Target, an AMP-dependent synthetase/ligase domain-containing protein from a Gammaproteobacteria bacterium: MHPGVNGKKFPDKPAIVMLSSGKTVTHGELNDLSNQGAQLFRSLGLKPGDSIAFMLENHHLFFPIAFAAWRSGLRYTAISWRLQPAEVEYIVKDCGAKVFITSKFLEETAANLEEALSGVKKFMLDGTSSGYESYEESIASMPEEPVEDECQGGSMLYSSGTTGRPKGIFRELQLNPLPYTQEEDDLG

Starting design, an 88-residue minibinder: MTAEEIRRLARRSARSPEGVRELARRLAEAIADGADPVVAAEALSRAVDRAGVDPDAIAELIQRELIRHGLNPYSPGPLIMADPRRRR

Modelled complex:
Amino acid sequence: MHPGVNGKKFPDKPAIVMLSSGKTVTHGELNDLSNQGAQLFRSLGLKPGDSIAFMLENHHLFFPIAFAAWRSGLRYTAISWRLQPAEVEYIVKDCGAKVFITSKFLEETAANLEEALSGVKKFMLDGTSSGYESYEESIASMPEEPVEDECQGGSMLYSSGTTGRPKGIFRELQLNPLPYTQEEDDLG
Amino acid sequence: MTAEEIRRLARRSARSPEGVRELARRLAEAIADGADPVVAAEALSRAVDRAGVDPDAIAELIQRELIRHGLNPYSPGPLIMADPRRRR
Repeated sequence: MHPGVNGKKFPDKPAIVMLSSGKTVTHGELNDLSNQGAQLFRSLGLKPGDSIAFMLENHHLFFPIAFAAWRSGLRYTAISWRLQPAEVEYIVKDCGAKVFITSKFLEETAANLEEALSGVKKFMLDGTSSGYESYEESIASMPEEPVEDECQGGSMLYSSGTTGRPKGIFRELQLNPLPYTQEEDDLG
Repeated sequence: MTAEEIRRLARRSARSPEGVRELARRLAEAIADGADPVVAAEALSRAVDRAGVDPDAIAELIQRELIRHGLNPYSPGPLIMADPRRRR
């Protein structure tokens, strides 16, 4: 579902609740954070059809980032944080990601990827490390408005069905327009 | 349920893995009846840690129970996720 739907109807209701920390993202915040992420990606020159990748533990910004890519017509690959650095490097390069996002929790793997991914714009959640800018600080100055060319992105899945060789499951992006404000009114 | 009632239930339930699973079911019902999902999640988390159960399994269980009570993306209920566990 487009995050603007519940973001406008139920802005204060919890959308994401982290079990141990209690960290909460409301539907209003999910909409705003995904807009700010989409705006960040456009400011970096990403256009519909481009790719991002992220390697995150369960994190309250996981879905805000996924929706930022989805609402801006980008492919996104959620990479398992259990993979070794070489496997992560392969997936990031194979999917053609222009942006890689990870977290301070995963800083050991992130450090092993800094040089290997030198050609990729890199962000980190919950802190920074060499080669990784703060994602939170980078989006904080971005508009909470939808990008002008919102269109439907999609996930890119990697299978581990064969040992040692993740394979991308490519699905054609439809890049459908997302006039979510009209459909939100139809729900009411 | 009040926040204090939720916390007391969680402490009593944390004596066994099955007690924690039953807590998750009861907390999903309480959330559907208007209880604070943030307070419920915090209490459930403490019970998970105390009883040593898999937090991912419990997050999946309470999510299914919330859906069973009609709390889904269209009738907006929360997505509850377990924070990552340290290896030790």

The site centered on a target strand, A15 to M18, and its flanking loops. In the starting design, binder L79 and M81 paired with target A15, V17 and L19 through backbone hydrogen bonds, while the binder's third helix lay against target P14, L19, S20 and T24. The binder loop before the strand reached target M1, N6 and F10, and the tail after it reached target S20, S21, E57, N58 and F105.

All structures were predicted, and each change in binding reflected a model's assessment of the interface rather than a measurement. Every candidate was built on, and compared with, the best design so far, called the incumbent.

## Candidate 1: I80L

Binder I80, in the pairing strand, only grazed target V17 and L19. Replacing it with leucine was computed to be unfavorable. The candidate had no reliable pose. Isoleucine branches at its beta carbon and favors strand geometry, which leucine may have supported less well.

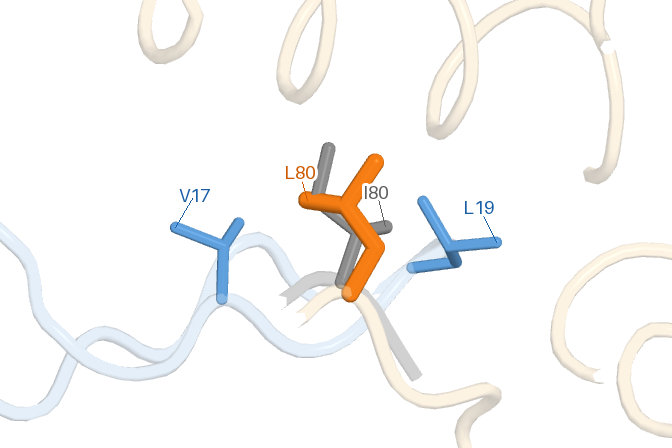
I80L is shown with target V17 and L19, with the old side chain gray, the new one orange and target residues blue, as in all close-ups. Here and below, any dashes link polar atoms that lie close in one sampled model; some don't hold up in repeat predictions, and the text doesn't count them.

## Candidate 2: R86M

In the binder's tail, R86 rested on target F105. With methionine there, computed binding went down. The model could not place the binder with confidence. Arginine can set its positive charge against an aromatic ring and methionine cannot, although no dependable structure showed that this was the cause.

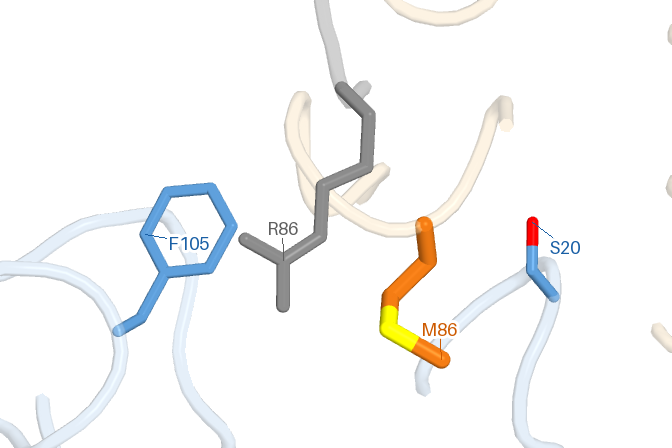
R86M, laid onto the earlier design's pose, is shown with target S20 and F105.

## Candidate 3: D56K

Binder D56, in the fourth helix, made marginal contact with target N58. The charge reversal to lysine was computed to be unfavorable and left the pose uncertain. A positive charge may have been unwelcome here, but so faint a contact explained little.

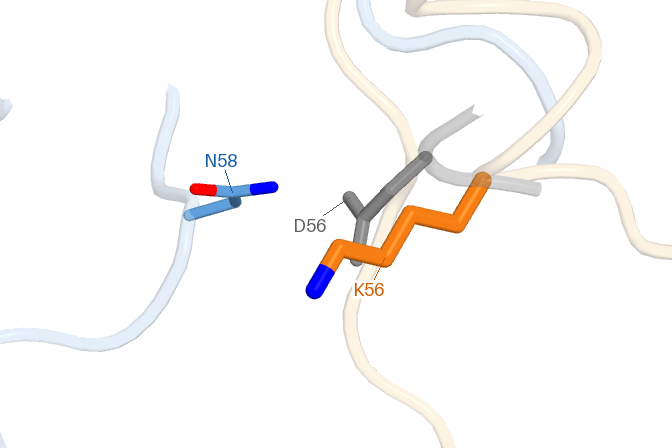
D56K is shown with target N58.

## Candidate 4: I80M

This substitution put methionine in place of binder I80, at the fringe of target V17 and L19. Computed binding fell, and no trustworthy pose emerged. Leucine and methionine are both hydrophobic and both lack a beta branch, suggesting that shape mattered more here than hydrophobicity alone.

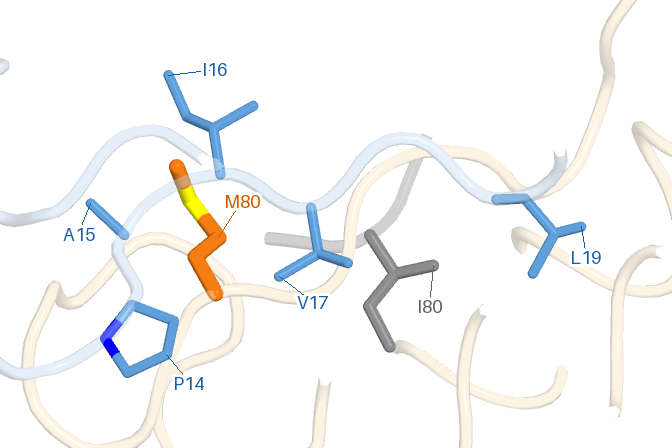
I80M, laid onto the earlier design's pose, is shown with target P14, A15, I16, V17 and L19.

## Candidate 5: L71V and N72S

Binder L71 and N72 lay in the loop before the strand, and neither touched the target consistently. Together, the substitutions were computed to be favorable, and both entered the incumbent. V71 and S72 also made no lasting contact, but nearby binder Y74 gained a backbone hydrogen bond to target N6. The smaller side chains may have let the loop settle differently; their separate contributions were unknown.

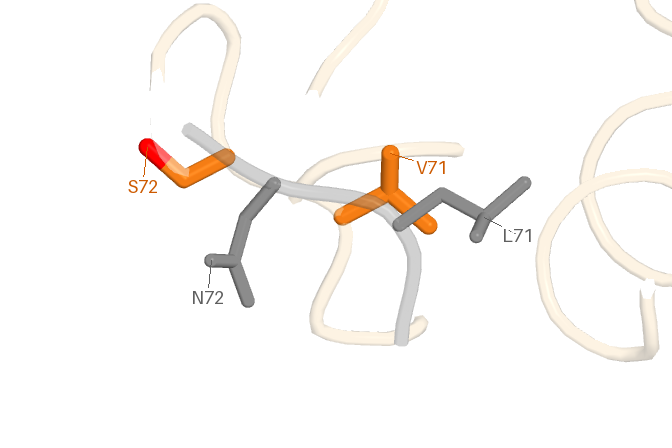
L71V and N72S are shown, with no target residue close enough to be drawn.

## Candidate 6: Y74D

Besides its backbone bond to target N6, binder Y74 leaned on target F67. Computed binding went down with aspartate, and the binder's placement became unreliable. A short, charged side chain was probably a poor partner for a phenylalanine ring.

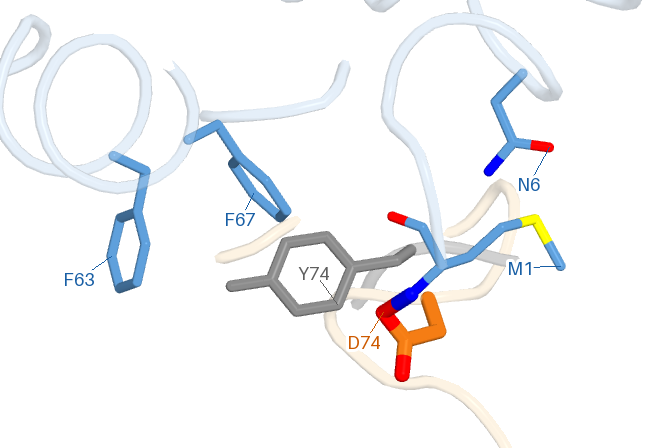
Y74D is shown with target M1, N6, F63 and F67.

## Candidate 7: P84L

Binder P84 sat against target E57 and F105. Leucine in its place was computed to be strongly unfavorable. No pose could be assigned with confidence. Proline both offers a compact nonpolar surface and restricts the backbone, so its loss may have loosened the tail.

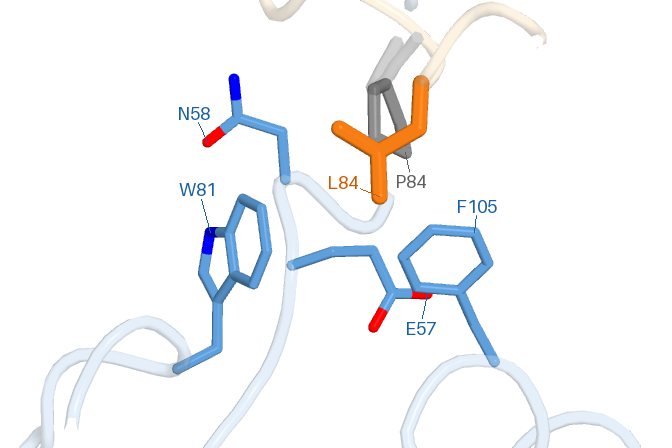
P84L is shown with target E57, N58, W81 and F105.

## Candidate 8: D56E

Here binder D56, which just reached target N58, was lengthened to glutamate. Computed binding went up, and the substitution was carried forward. E56 still only brushed N58. Elsewhere, binder S45 gained a hydrogen bond to the backbone of target L19 and binder R86 lay against target F105, while binder P78 lost contact with target V17. Given the lysine result, negative charge may have suited this position, but its own contacts did not explain the gain.

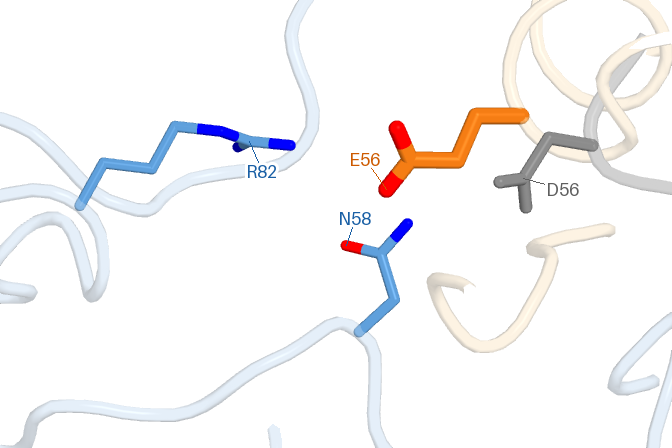
D56E is shown with target N58 and R82.

## Candidate 9: Y74D

Aspartate at 74 was tried on the updated incumbent, where binder Y74 bonded through its backbone to target N6 and lay among target I16, F63, F67 and L173. It was again computed to be unfavorable. The pose shifted, and D74 touched only target M1. Binder I80 gained packing on target L19, and binder R86 left target F105. The hydrophobic patch evidently offered little to a carboxylate, which is costly to strip of water.

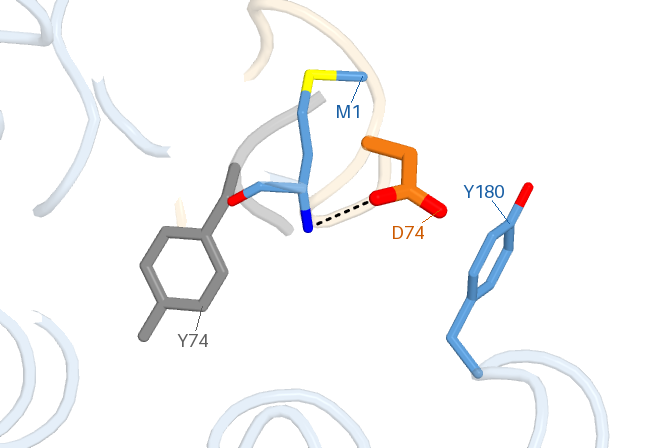
Y74D is shown with target M1 and Y180, with the old binder laid onto the new pose.

## Candidate 10: A41V

Binder A41, in the third helix, scarcely reached target V17 and L19. With valine, computed binding rose sharply, and this candidate became the incumbent. V41 packed against both residues, its added methyl groups probably filling a hydrophobic gap that alanine had left. Binder R86 lost its contact with target F105, so that contact appeared dispensable in this design.

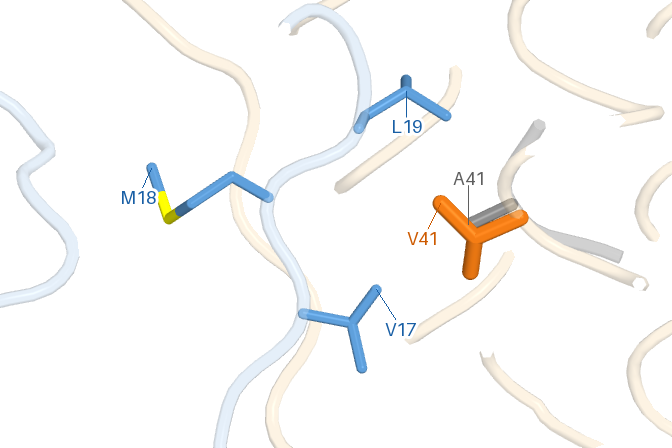
A41V is shown with target V17, M18 and L19.

## Candidate 11: A82F

Just past the strand, binder A82 touched target L19 and made a backbone hydrogen bond to target N58. Phenylalanine was computed to be unfavorable. F82 kept the bond but lay against target S20 instead of L19, and binder Y74 gained contact with target I16. The ring may have been too large for alanine's place, trading a nonpolar neighbor for a polar one.

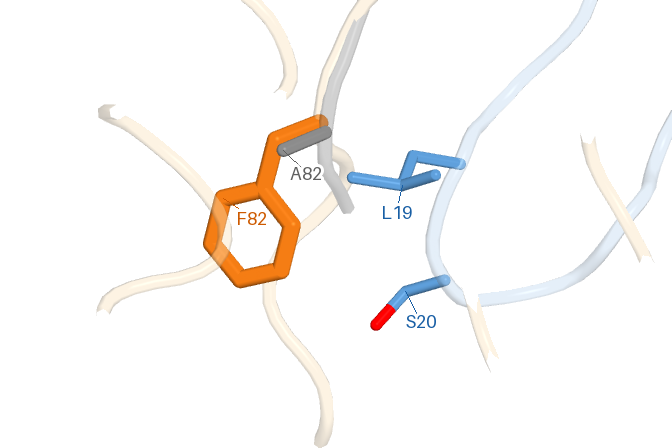
A82F is shown with target L19 and S20.

## Candidate 12: P37E and E56H

Binder P37, in the third helix, rested on target P14, and binder E56 skimmed target N58. The paired substitutions left computed binding about the same and were not kept. E37 retained the P14 contact and added a salt bridge to target K13, while H56 remained at the edge of N58. An exposed salt bridge may have been worth little, or the two substitutions may have offset each other.

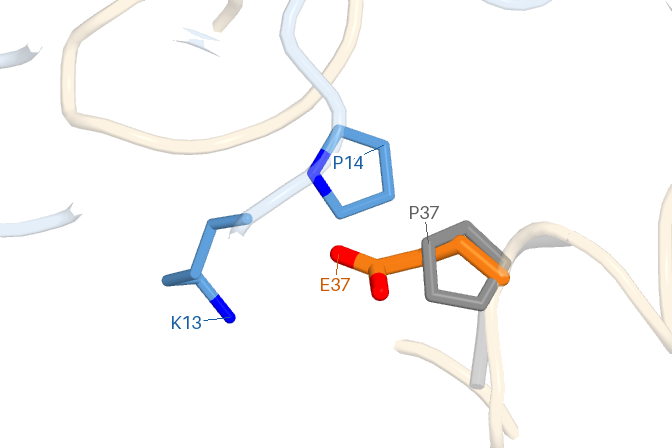
P37E is shown with target K13 and P14.

## Candidate 13: I58E

Binder I58, in the fourth helix, had only a light contact with target L19. Computed binding dropped steeply with glutamate. E58 made no consistent target contact; binder V38 lost target P14, while binder P78 gained target P14 and V17. The size of the loss suggested that the charge disturbed hydrophobic packing within the binder or beside L19.

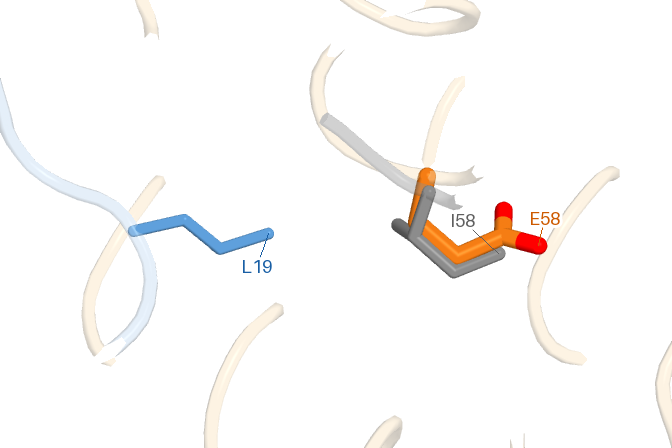
I58E is shown with target L19.

## Candidate 14: L79M

Binder L79 paired with the backbone of target A15 and V17 and set its side chain on target F63. Although conservative, the substitution to methionine was computed to be highly unfavorable. M79 kept these contacts, but the pose moved: binder P76 lost its backbone hydrogen bond to target H27, and binder P78 came against target P14. Leucine's branched shape may have seated the strand more precisely than flexible methionine could.

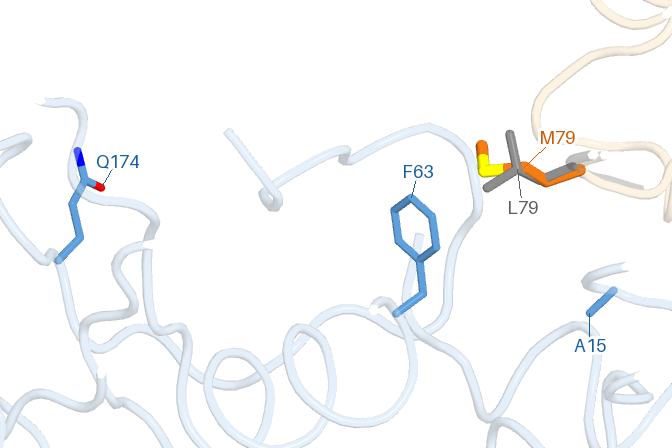
L79M is shown with target A15, F63 and Q174.

## Candidate 15: S45M

From the third helix, binder S45 touched target L19 and hydrogen-bonded to its backbone. Methionine lowered computed binding. M45 lost both interactions and rested on target S20, while binder P78 gained contact with target V17. A small hydroxyl probably suited this stretch of target backbone better than a long nonpolar chain.

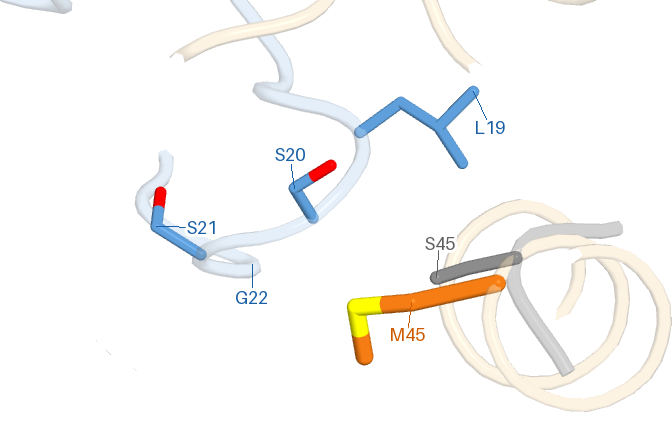
S45M is shown with target L19, S20, S21 and G22.

## Candidate 16: D83T

Binder D83 packed against target M18 and S21 and hydrogen-bonded to the backbone of target S20 and S21, as well as to the S21 side chain. With threonine, computed binding was essentially unchanged, and the incumbent stood. T83 bonded instead to target S20 and the backbone of target N58. Binder E56 gained a hydrogen bond to target N58, and binder A59 and P84 reached target L19 and W81, respectively. One polar network seemed to have replaced another of similar value.

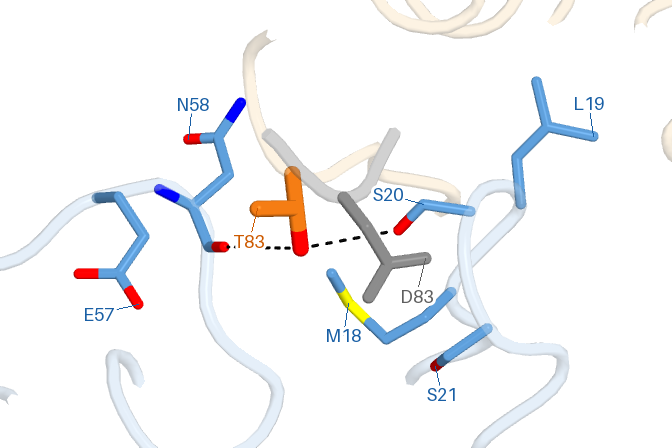
D83T is shown with target M18, L19, S20, S21, E57 and N58.

## Candidate 17: R87Q

Near the binder's C-terminus, R87 lay against target F105. Glutamine was computed to be roughly neutral and was not retained. Q87 had no persistent target contact, suggesting that the arginine's contact had contributed little.

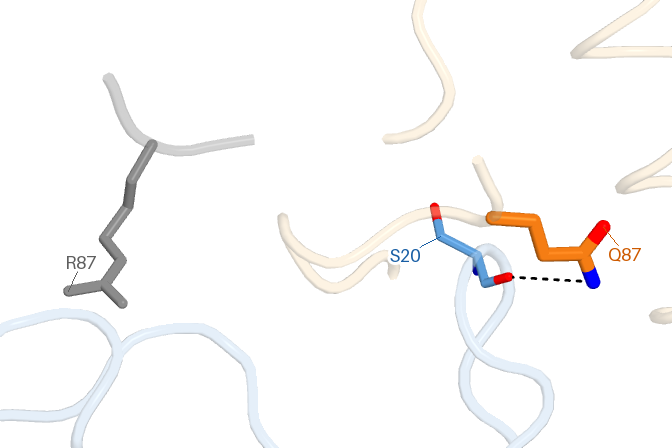
R87Q is shown with target S20, with the old binder laid onto the new pose.

## Candidate 18: Y74L

In the incumbent, binder Y74 rested on target F67. Computed binding went up with leucine, and the substitution was kept. L74 packed against target A15 and made a backbone hydrogen bond to target N6. Unlike aspartate, leucine preserved nonpolar character, and its smaller size may have let the loop sit better than tyrosine did.

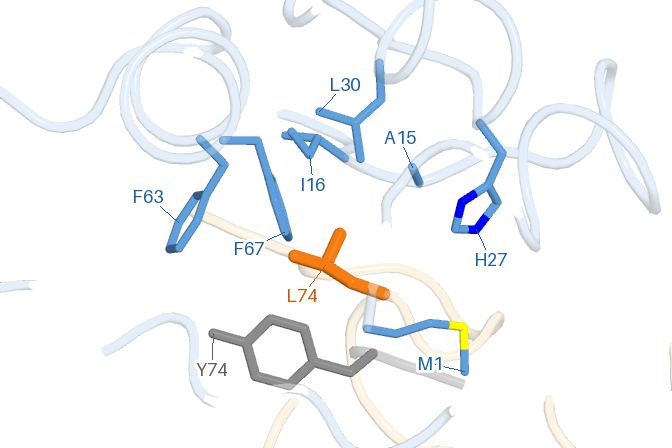
Y74L is shown with target M1, A15, I16, H27, L30, F63 and F67.

## Overall best design

Candidate 18 was the best overall, carrying A41V, D56E, L71V, N72S and Y74L. Its computed binding was far above that of the starting design, and its interface was predicted with confidence.

Final design: MTAEEIRRLARRSARSPEGVRELARRLAEAIADGADPVVAVEALSRAVDRAGVDPEAIAELIQRELIRHGVSPLSPGPLIMADPRRRR

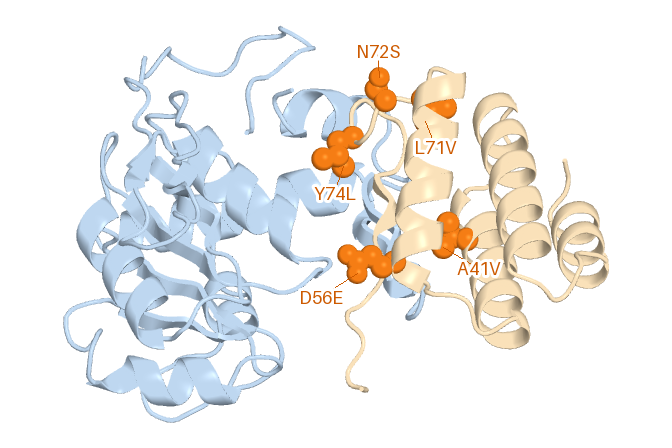
The final complex is shown with the target pale blue, the binder pale orange and the side chains that differ from the start as orange spheres.

## What the predictions favored

The predictions favored a binder strand paired with target A15, V17 and L19 through binder L79 and M81, both packing on target F63. Leucine was much preferred to methionine at binder 79, and beta-branched isoleucine to leucine or methionine at 80. The third helix did best with valine at 41 covering target V17 and L19, and a small hydrogen-bonding serine at 45. In the loop before the strand, leucine at 74 suited the nonpolar surface around target A15, with binder backbone bonds to target N6 and H27.

After the strand, the predictions favored a small residue at binder 82, a short polar one at 83 (aspartate or threonine) facing target S20 and S21, and proline at 84 against target E57 and F105. Arginine was preferred to methionine at 86, whereas 87 tolerated glutamine. Glutamate at 56 and the V71 and S72 pair helped with little or no direct contact. The changes to avoid were negative charge at binder 58 or 74, lysine at 56, bulk at 45 or 82, and loss of the proline at 84.